The starting design is a nanobody modelled against Omp10, an outer membrane lipoprotein from Mesorhizobium.

Target sequence: MTIARKLLSAAAAASLLAAAACTTTGPSEPPAAAAPKGVEGNWIDGTGQAVSTFSSGKYTTVAAQTGEKFAEGTYTMTGATSLEITGTSLIRQTPIHTNCLLVSINQLNCTDAAGKNFVFTRRS

Starting nanobody: QLQLVESGGGLVQAGGSLRLSCTASGSEYSMGWFRQGPGKEREFVAYIPVDGIFKYYADSVKGRFTISRDNAKNTLYLQMNSLKSEDTAVYYCAARDKKTKKITVWGKGTRVTVSS

Predicted complex (target, then binder):
Amino acid sequence: MTIARKLLSAAAAASLLAAAACTTTGPSEPPAAAAPKGVEGNWIDGTGQAVSTFSSGKYTTVAAQTGEKFAEGTYTMTGATSLEITGTSLIRQTPIHTNCLLVSINQLNCTDAAGKNFVFTRRS
Amino acid sequence: QLQLVESGGGLVQAGGSLRLSCTASGSEYSMGWFRQGPGKEREFVAYIPVDGIFKYYADSVKGRFTISRDNAKNTLYLQMNSLKSEDTAVYYCAARDKKTKKITVWGKGTRVTVSS
């Protein structure tokens, strides 16, 4: 991020402000920390058998009935309403690479690495 | 230490059926079936949680294979119907370790050969 600068009184600060143009406050958010509150929370698939959670760049999936962990990984926002999930299915023992679109506050439309479409619905 | 022993493999004609069994030396494990075909990496087939009514399948076997368990006998089953040549593989029973929550306990496997 660039230095934010207000209009200043020119008289007393002119010589002191010459160096301020060289000062950098470069706010850069890590991609993993750019998770808007729109996607954070708990989501259920169309079968109702698993709950997926997005929180602070972390992705997990657990069995709805038992809490048994099925998958884990990370997610990154790739646009204002799009995200990419990268992880591992612990029960399938395969990589996960899924792209999702937040089409409403309560619905994610997702496509896995094989091109299979599925839907997450927000649970609470 | 948990031990898993598979049985029921054999030679079967395409379109046929076969039932695999896996006897566990202990109870209350989430369990599954994996397979490794000739020249391929091991792949997931099916999974059943210890308490779950729900069953999980690879897309390639949905509608043809059924996983089930008999907890009184500590036995896991895989009913395989409408077998295809691509189902030829060594089938492994597997269990999720209660402490690590990872599938780390494996049987020796049972061979299934589907002839055309």

All structures and outcomes here are computed, and none has been tested by experiment. Numbering runs sequentially along each chain, not by an antibody scheme.

The nanobody sits mainly on target loops. Its Ser30 and Tyr47 hydrogen-bond to target Glu68, while its Arg96 forms a salt bridge with that glutamate and a hydrogen bond to the target's Lys69 backbone. Binder rings supply much of the packing: Tyr47 meets target Ile91, Phe54 meets target Gln49 and Gln65, and Tyr56 meets target Gln49 and Phe70. Each trial makes swaps in the best nanobody so far, called the parent.

## Trial 1

Y47K, I53S and F54N give a far lower predicted affinity. The variant cannot be placed reliably, so its contacts are unknown. Ile53 has no steady partner in the parent, which suggests that the damage comes from losing the two rings and the hydrogen bond to target Glu68. The parent stays.

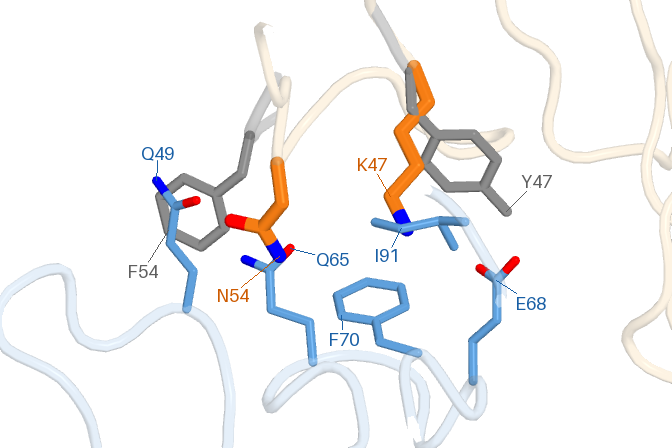
Y47K and F54N near target Gln49, Glu68 and Ile91, with old side chains gray, new ones orange and target residues blue. The close-ups each come from a single predicted structure, whose polar contacts are dashed; some don't hold up in repeat predictions, and the text doesn't count them.

## Trial 2

With D51N and R96K, predicted affinity is about the same, and the parent is kept. Lys96 preserves the positive charge and the salt bridge to target Glu68 but loses the bond to the Lys69 backbone. Binder Tyr56 gains packing against target Ile91, perhaps compensating. Either residue at position 51 only grazes target Thr66.

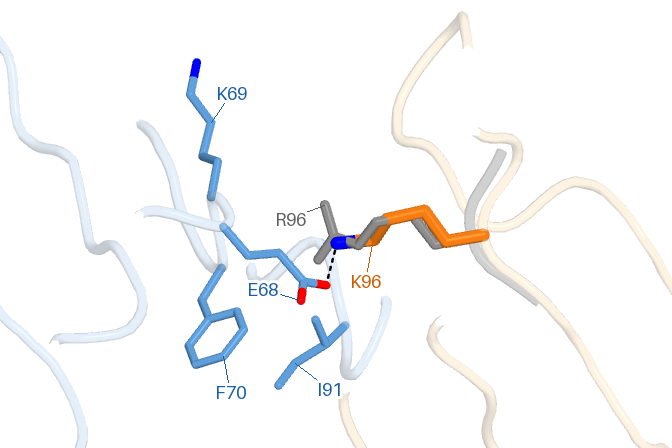
R96K beside target Glu68 and Lys69.

## Trial 3

Pairing F54I with R96S sends predicted affinity far lower, and both are dropped. No dependable pose emerges. Serine is short and neutral, so it cannot reproduce arginine's salt bridge to target Glu68. That is a plausible cause, though the ring at 54 disappears too.

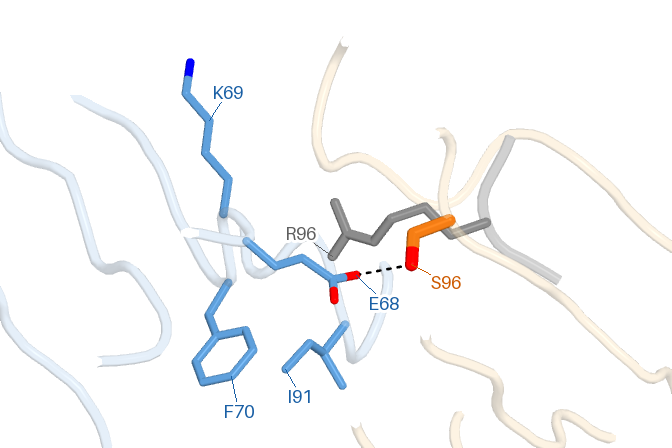
R96S near target Glu68, Lys69 and Phe70.

## Trial 4

The swaps are S30R and R96S, and predicted affinity is much lower. The complex is too uncertain to read, but a new arginine at 30 apparently cannot stand in for the one removed at 96. Placement of charge around target Glu68 probably matters. The parent stands.

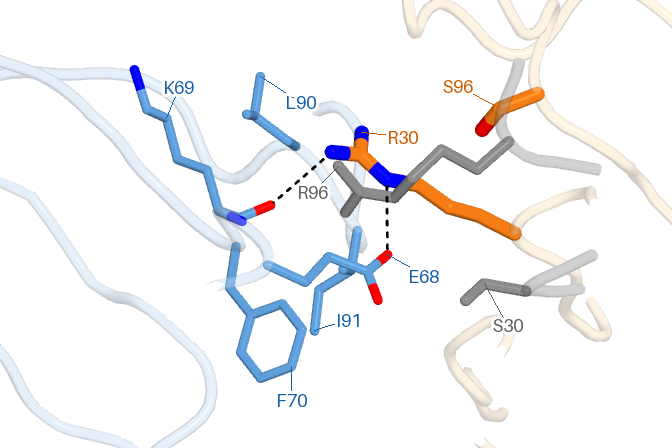
S30R and R96S around target Glu68 and Ile91.

## Trial 5

F54W and R96Y yield higher predicted affinity and become part of the parent. The broader Trp54 keeps target Gln49 and trades Gln65 for the nonpolar Ala63 and Phe70. Tyr96 leaves target Glu68 to lie against Ile91 and hydrogen-bond to its backbone. Elsewhere, binder Tyr56 engages target Arg92 and binder Lys101 meets target Glu68, while binder Ile103 loses its packing on target Ile91 and backbone bond to Gln93. Added burial may outweigh the lost salt bridge, but neither swap can be credited alone.

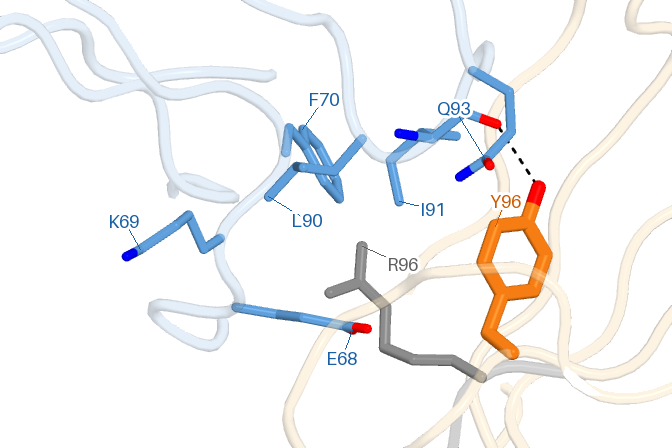
R96Y among target Glu68, Leu90 and Ile91.

## Trial 6

After W54I and I103F, predicted affinity is far lower, so the parent remains. The variant has no trustworthy pose. Isoleucine may underfill tryptophan's space by target Ala63, or phenylalanine may fit poorly where binder Ile103 rests against target Gln93.

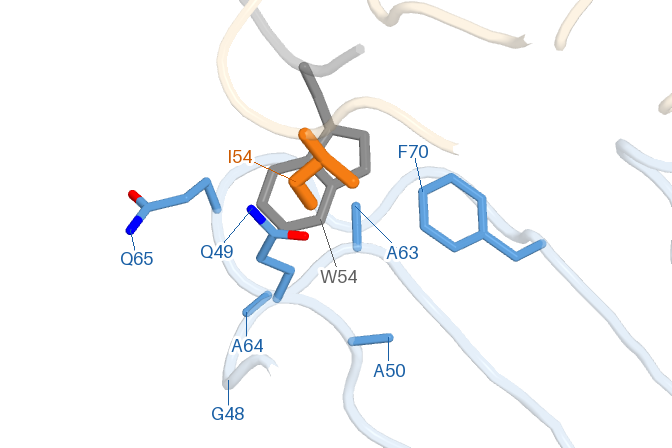
W54I near target Gln49, Ala63 and Phe70.

## Trial 7

Combining W54I with I103L also leaves predicted affinity far lower, and the pair is discarded. Again the placement is uncertain. Leucine is a mild replacement, which casts suspicion on shrinking Trp54 in this parent, although both trials also alter the binder's contact with target Gln93.

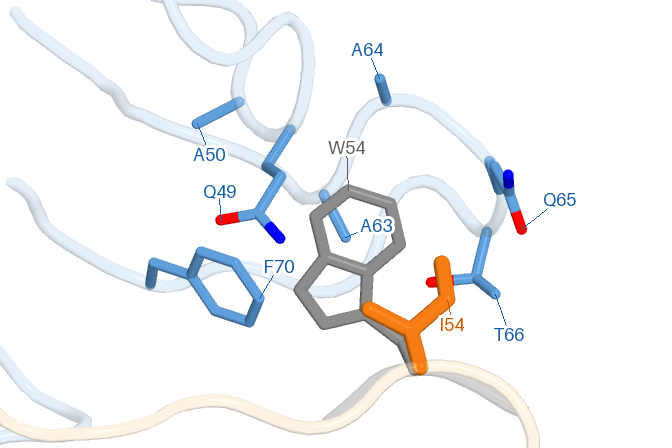
W54I beside target Ala50, Ala63 and Phe70.

## Trial 8

For S30Y with Y47N, predicted affinity is much lower, and neither is kept. With no reliable complex, the explanation is tentative: asparagine is probably too short to span target Glu68 and Ile91 as Tyr47 does, and a bulky Tyr30 could crowd the glutamate.

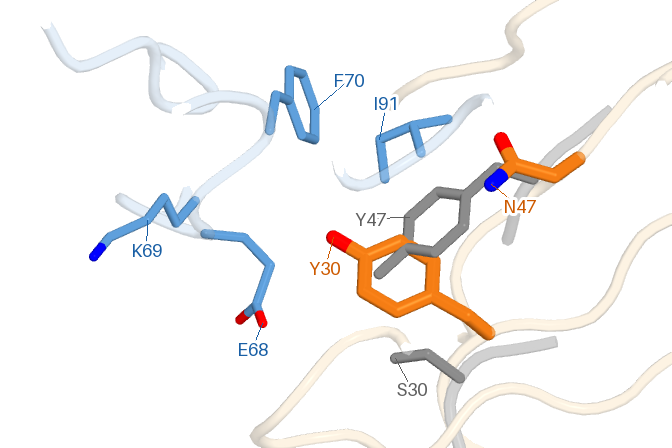
S30Y and Y47N around target Glu68 and Ile91.

## Trial 9

Y56D and K101N leave predicted affinity essentially unchanged. Asp56 replaces tyrosine's packing and hydrogen bond at target Arg92 with a salt bridge. Asn101 gives up target Glu68, Leu90 and Gln93 for a hydrogen bond to the Lys69 backbone. Binder Tyr57 and Lys102 pick up target Arg92 and Leu90, respectively. Gains and losses seem to cancel, and the parent stays.

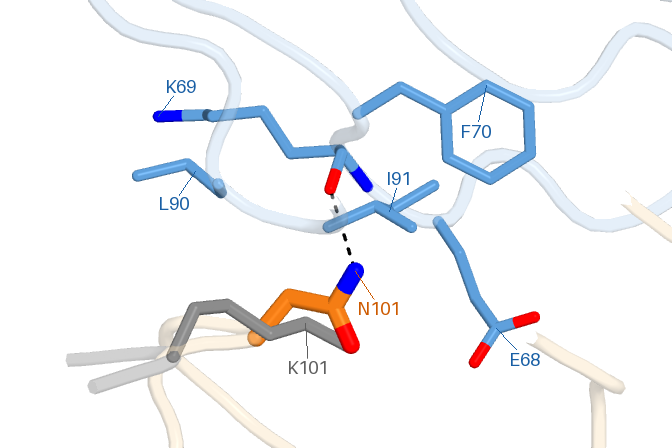
K101N near target Glu68, Lys69 and Leu90.

## Trial 10

S30K and Y56E lower predicted affinity and are not carried forward. Both form salt bridges, Lys30 with target Glu68 and Glu56 with target Arg92. However, binder Lys101 loses its own bridge and packing at Glu68. One lysine may simply displace another, and new ion pairs do not always repay the cost of shedding water.

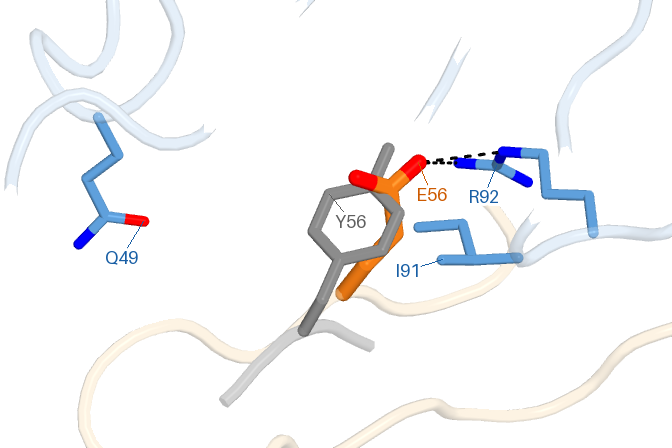
Y56E beside target Ile91 and Arg92.

## Trial 11

Together, P49T, W54I and Y96K give higher predicted affinity, making a new parent. Binder Pro49 only brushes target Glu68, whereas Thr49 packs against target Phe70. Ile54 loses target Ala63 but holds Gln49 and Phe70. Lys96 leaves target Ile91 and restores the Glu68 salt bridge and Lys69 backbone bond, while binder Tyr56 releases target Arg92. Isoleucine can therefore serve at 54, perhaps because Thr49 or Lys96 now supports it.

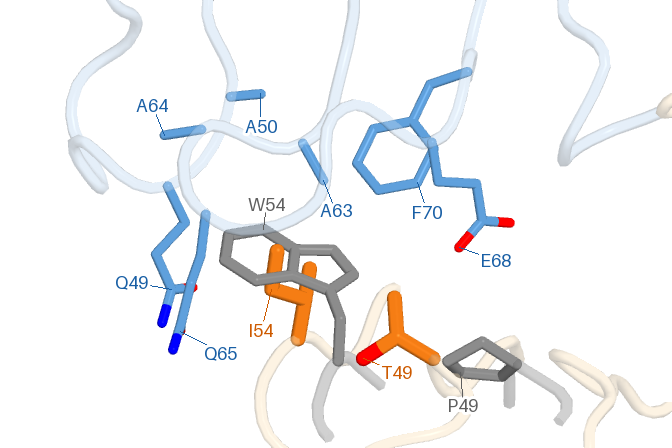
P49T and W54I near target Gln49, Ala63 and Phe70.

## Trial 12

With Y47N and I53L, predicted affinity is far lower, and the parent holds. The variant finds no convincing pose. Ile53 hardly reaches target Gln49, so the likelier loss is Tyr47, whose hydroxyl suits target Glu68 and whose ring suits Ile91.

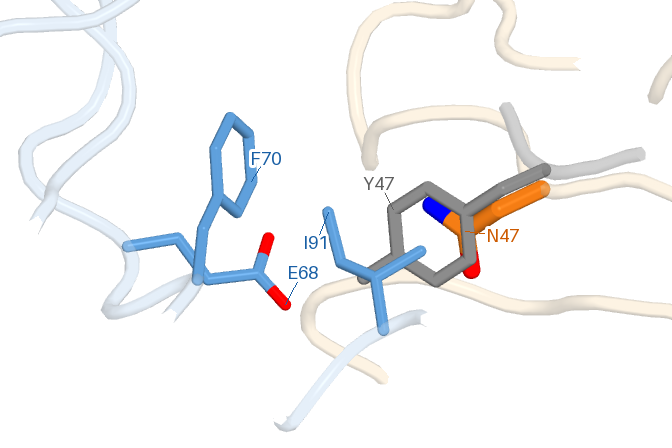
Y47N beside target Glu68, Phe70 and Ile91.

## Trial 13

T49R and Y56N bring predicted affinity far lower and are set aside. The new contacts cannot be read, but both old residues lie against target Phe70, and Tyr56 also covers target Ile91. A long charged chain and a small amide probably suit this hydrophobic patch poorly.

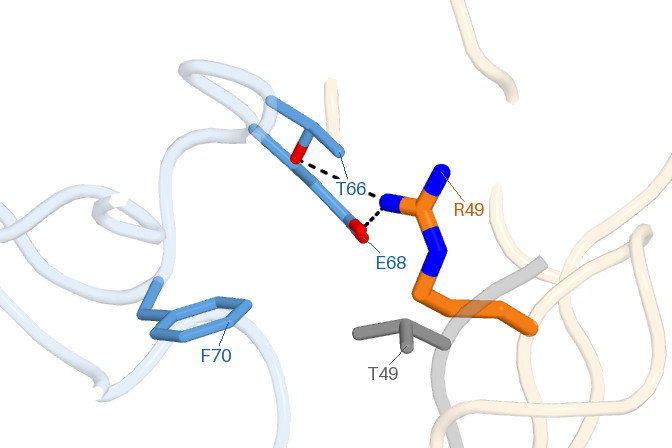
T49R near target Thr66, Glu68 and Phe70.

## Trial 14

Following D51N and K96R, predicted affinity is lower, so the parent is retained. Arg96 makes the same contacts as lysine with target Glu68 and Lys69, and position 51 still just skims target Thr66. The contacts do not explain the decline.

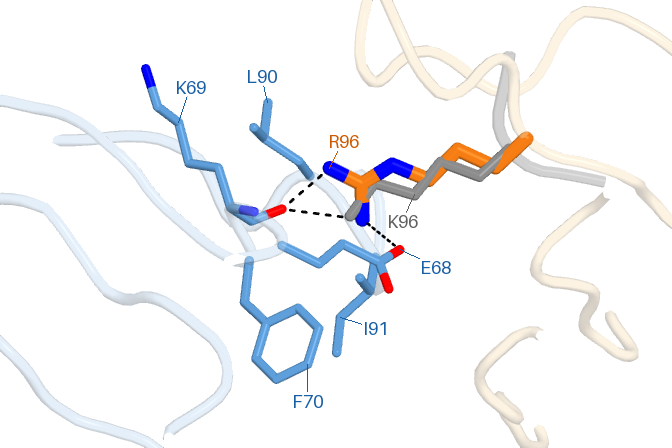
K96R beside target Glu68 and Lys69.

## Trial 15

The trio K96N, K102H and I103L has lower predicted affinity and is dropped. None of the new residues holds a steady contact. Lys102 has little to lose, so the cost probably lies in position 96 releasing target Glu68 and Lys69, or position 103 releasing target Gln93.

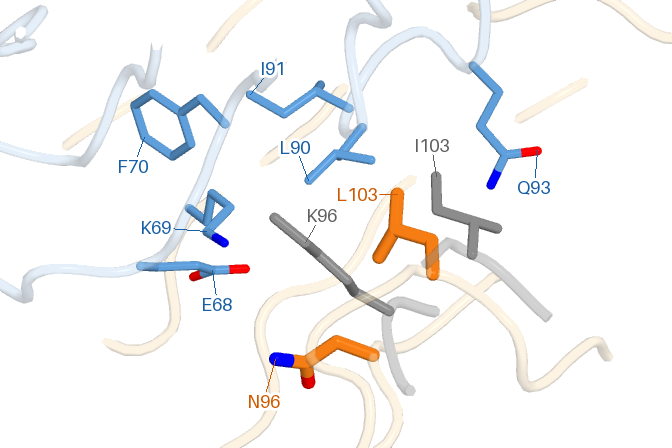
K96N and I103L near target Glu68, Lys69 and Gln93.

## Trial 16

E28T and D97R produce higher predicted affinity, and both are adopted. Neither position steadily touches the target before or after. Instead, binder Tyr29 and Lys99 now pack against target Glu68, and Lys99 hydrogen-bonds to the target's Thr66 backbone. The effect looks indirect: removing two acids and adding a base may reshape the binder's loops or ease their approach to the glutamate.

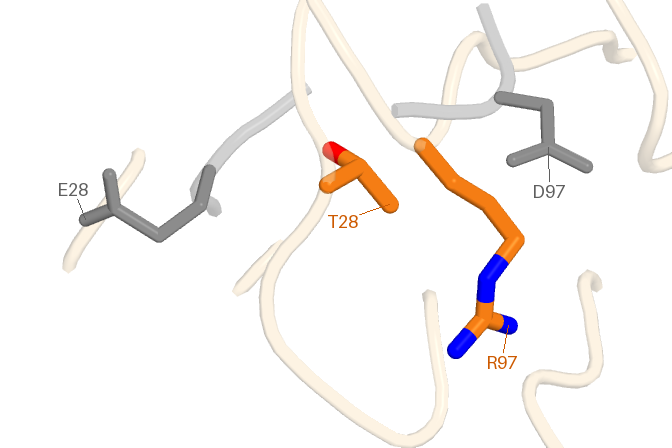
E28T and D97R, with no target residue close enough to draw.

## The resulting design

The best design comes from trial 16 and has far higher predicted affinity than the start, with a confidently modelled interface. Its net swaps are E28T, P49T, F54I, R96K and D97R.

Final nanobody: QLQLVESGGGLVQAGGSLRLSCTASGSTYSMGWFRQGPGKEREFVAYITVDGIIKYYADSVKGRFTISRDNAKNTLYLQMNSLKSEDTAVYYCAAKRKKTKKITVWGKGTRVTVSS

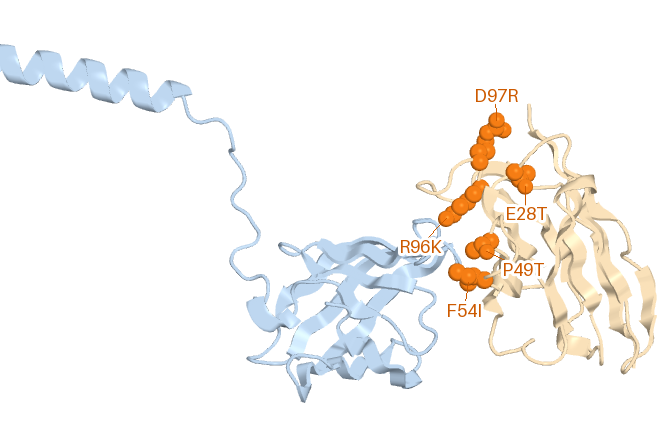
The final complex, with the target pale blue, the binder pale orange and side chains that differ from the start as orange spheres.

The predictions favor surrounding target Glu68 with hydroxyls at binder positions 30 and 47, a lysine at 96 that also reaches the target's Lys69 backbone, and packing from binder Tyr29 and Lys99. Less negative charge in the nearby binder loops appears helpful.

They also favor uncharged packing over target Phe70 and Ile91, supplied by binder Tyr47, Thr49, Ile54 and Tyr56. Binder Phe34, Phe44 and Ile103 extend this cover to target Arg92 and Gln93, while binder Asp59 pairs with target Lys116.

The changes to avoid, each seen only alongside other swaps, are replacing Tyr47 or Ile103, enlarging Ser30, putting arginine at 49, and shortening position 96 to serine or asparagine.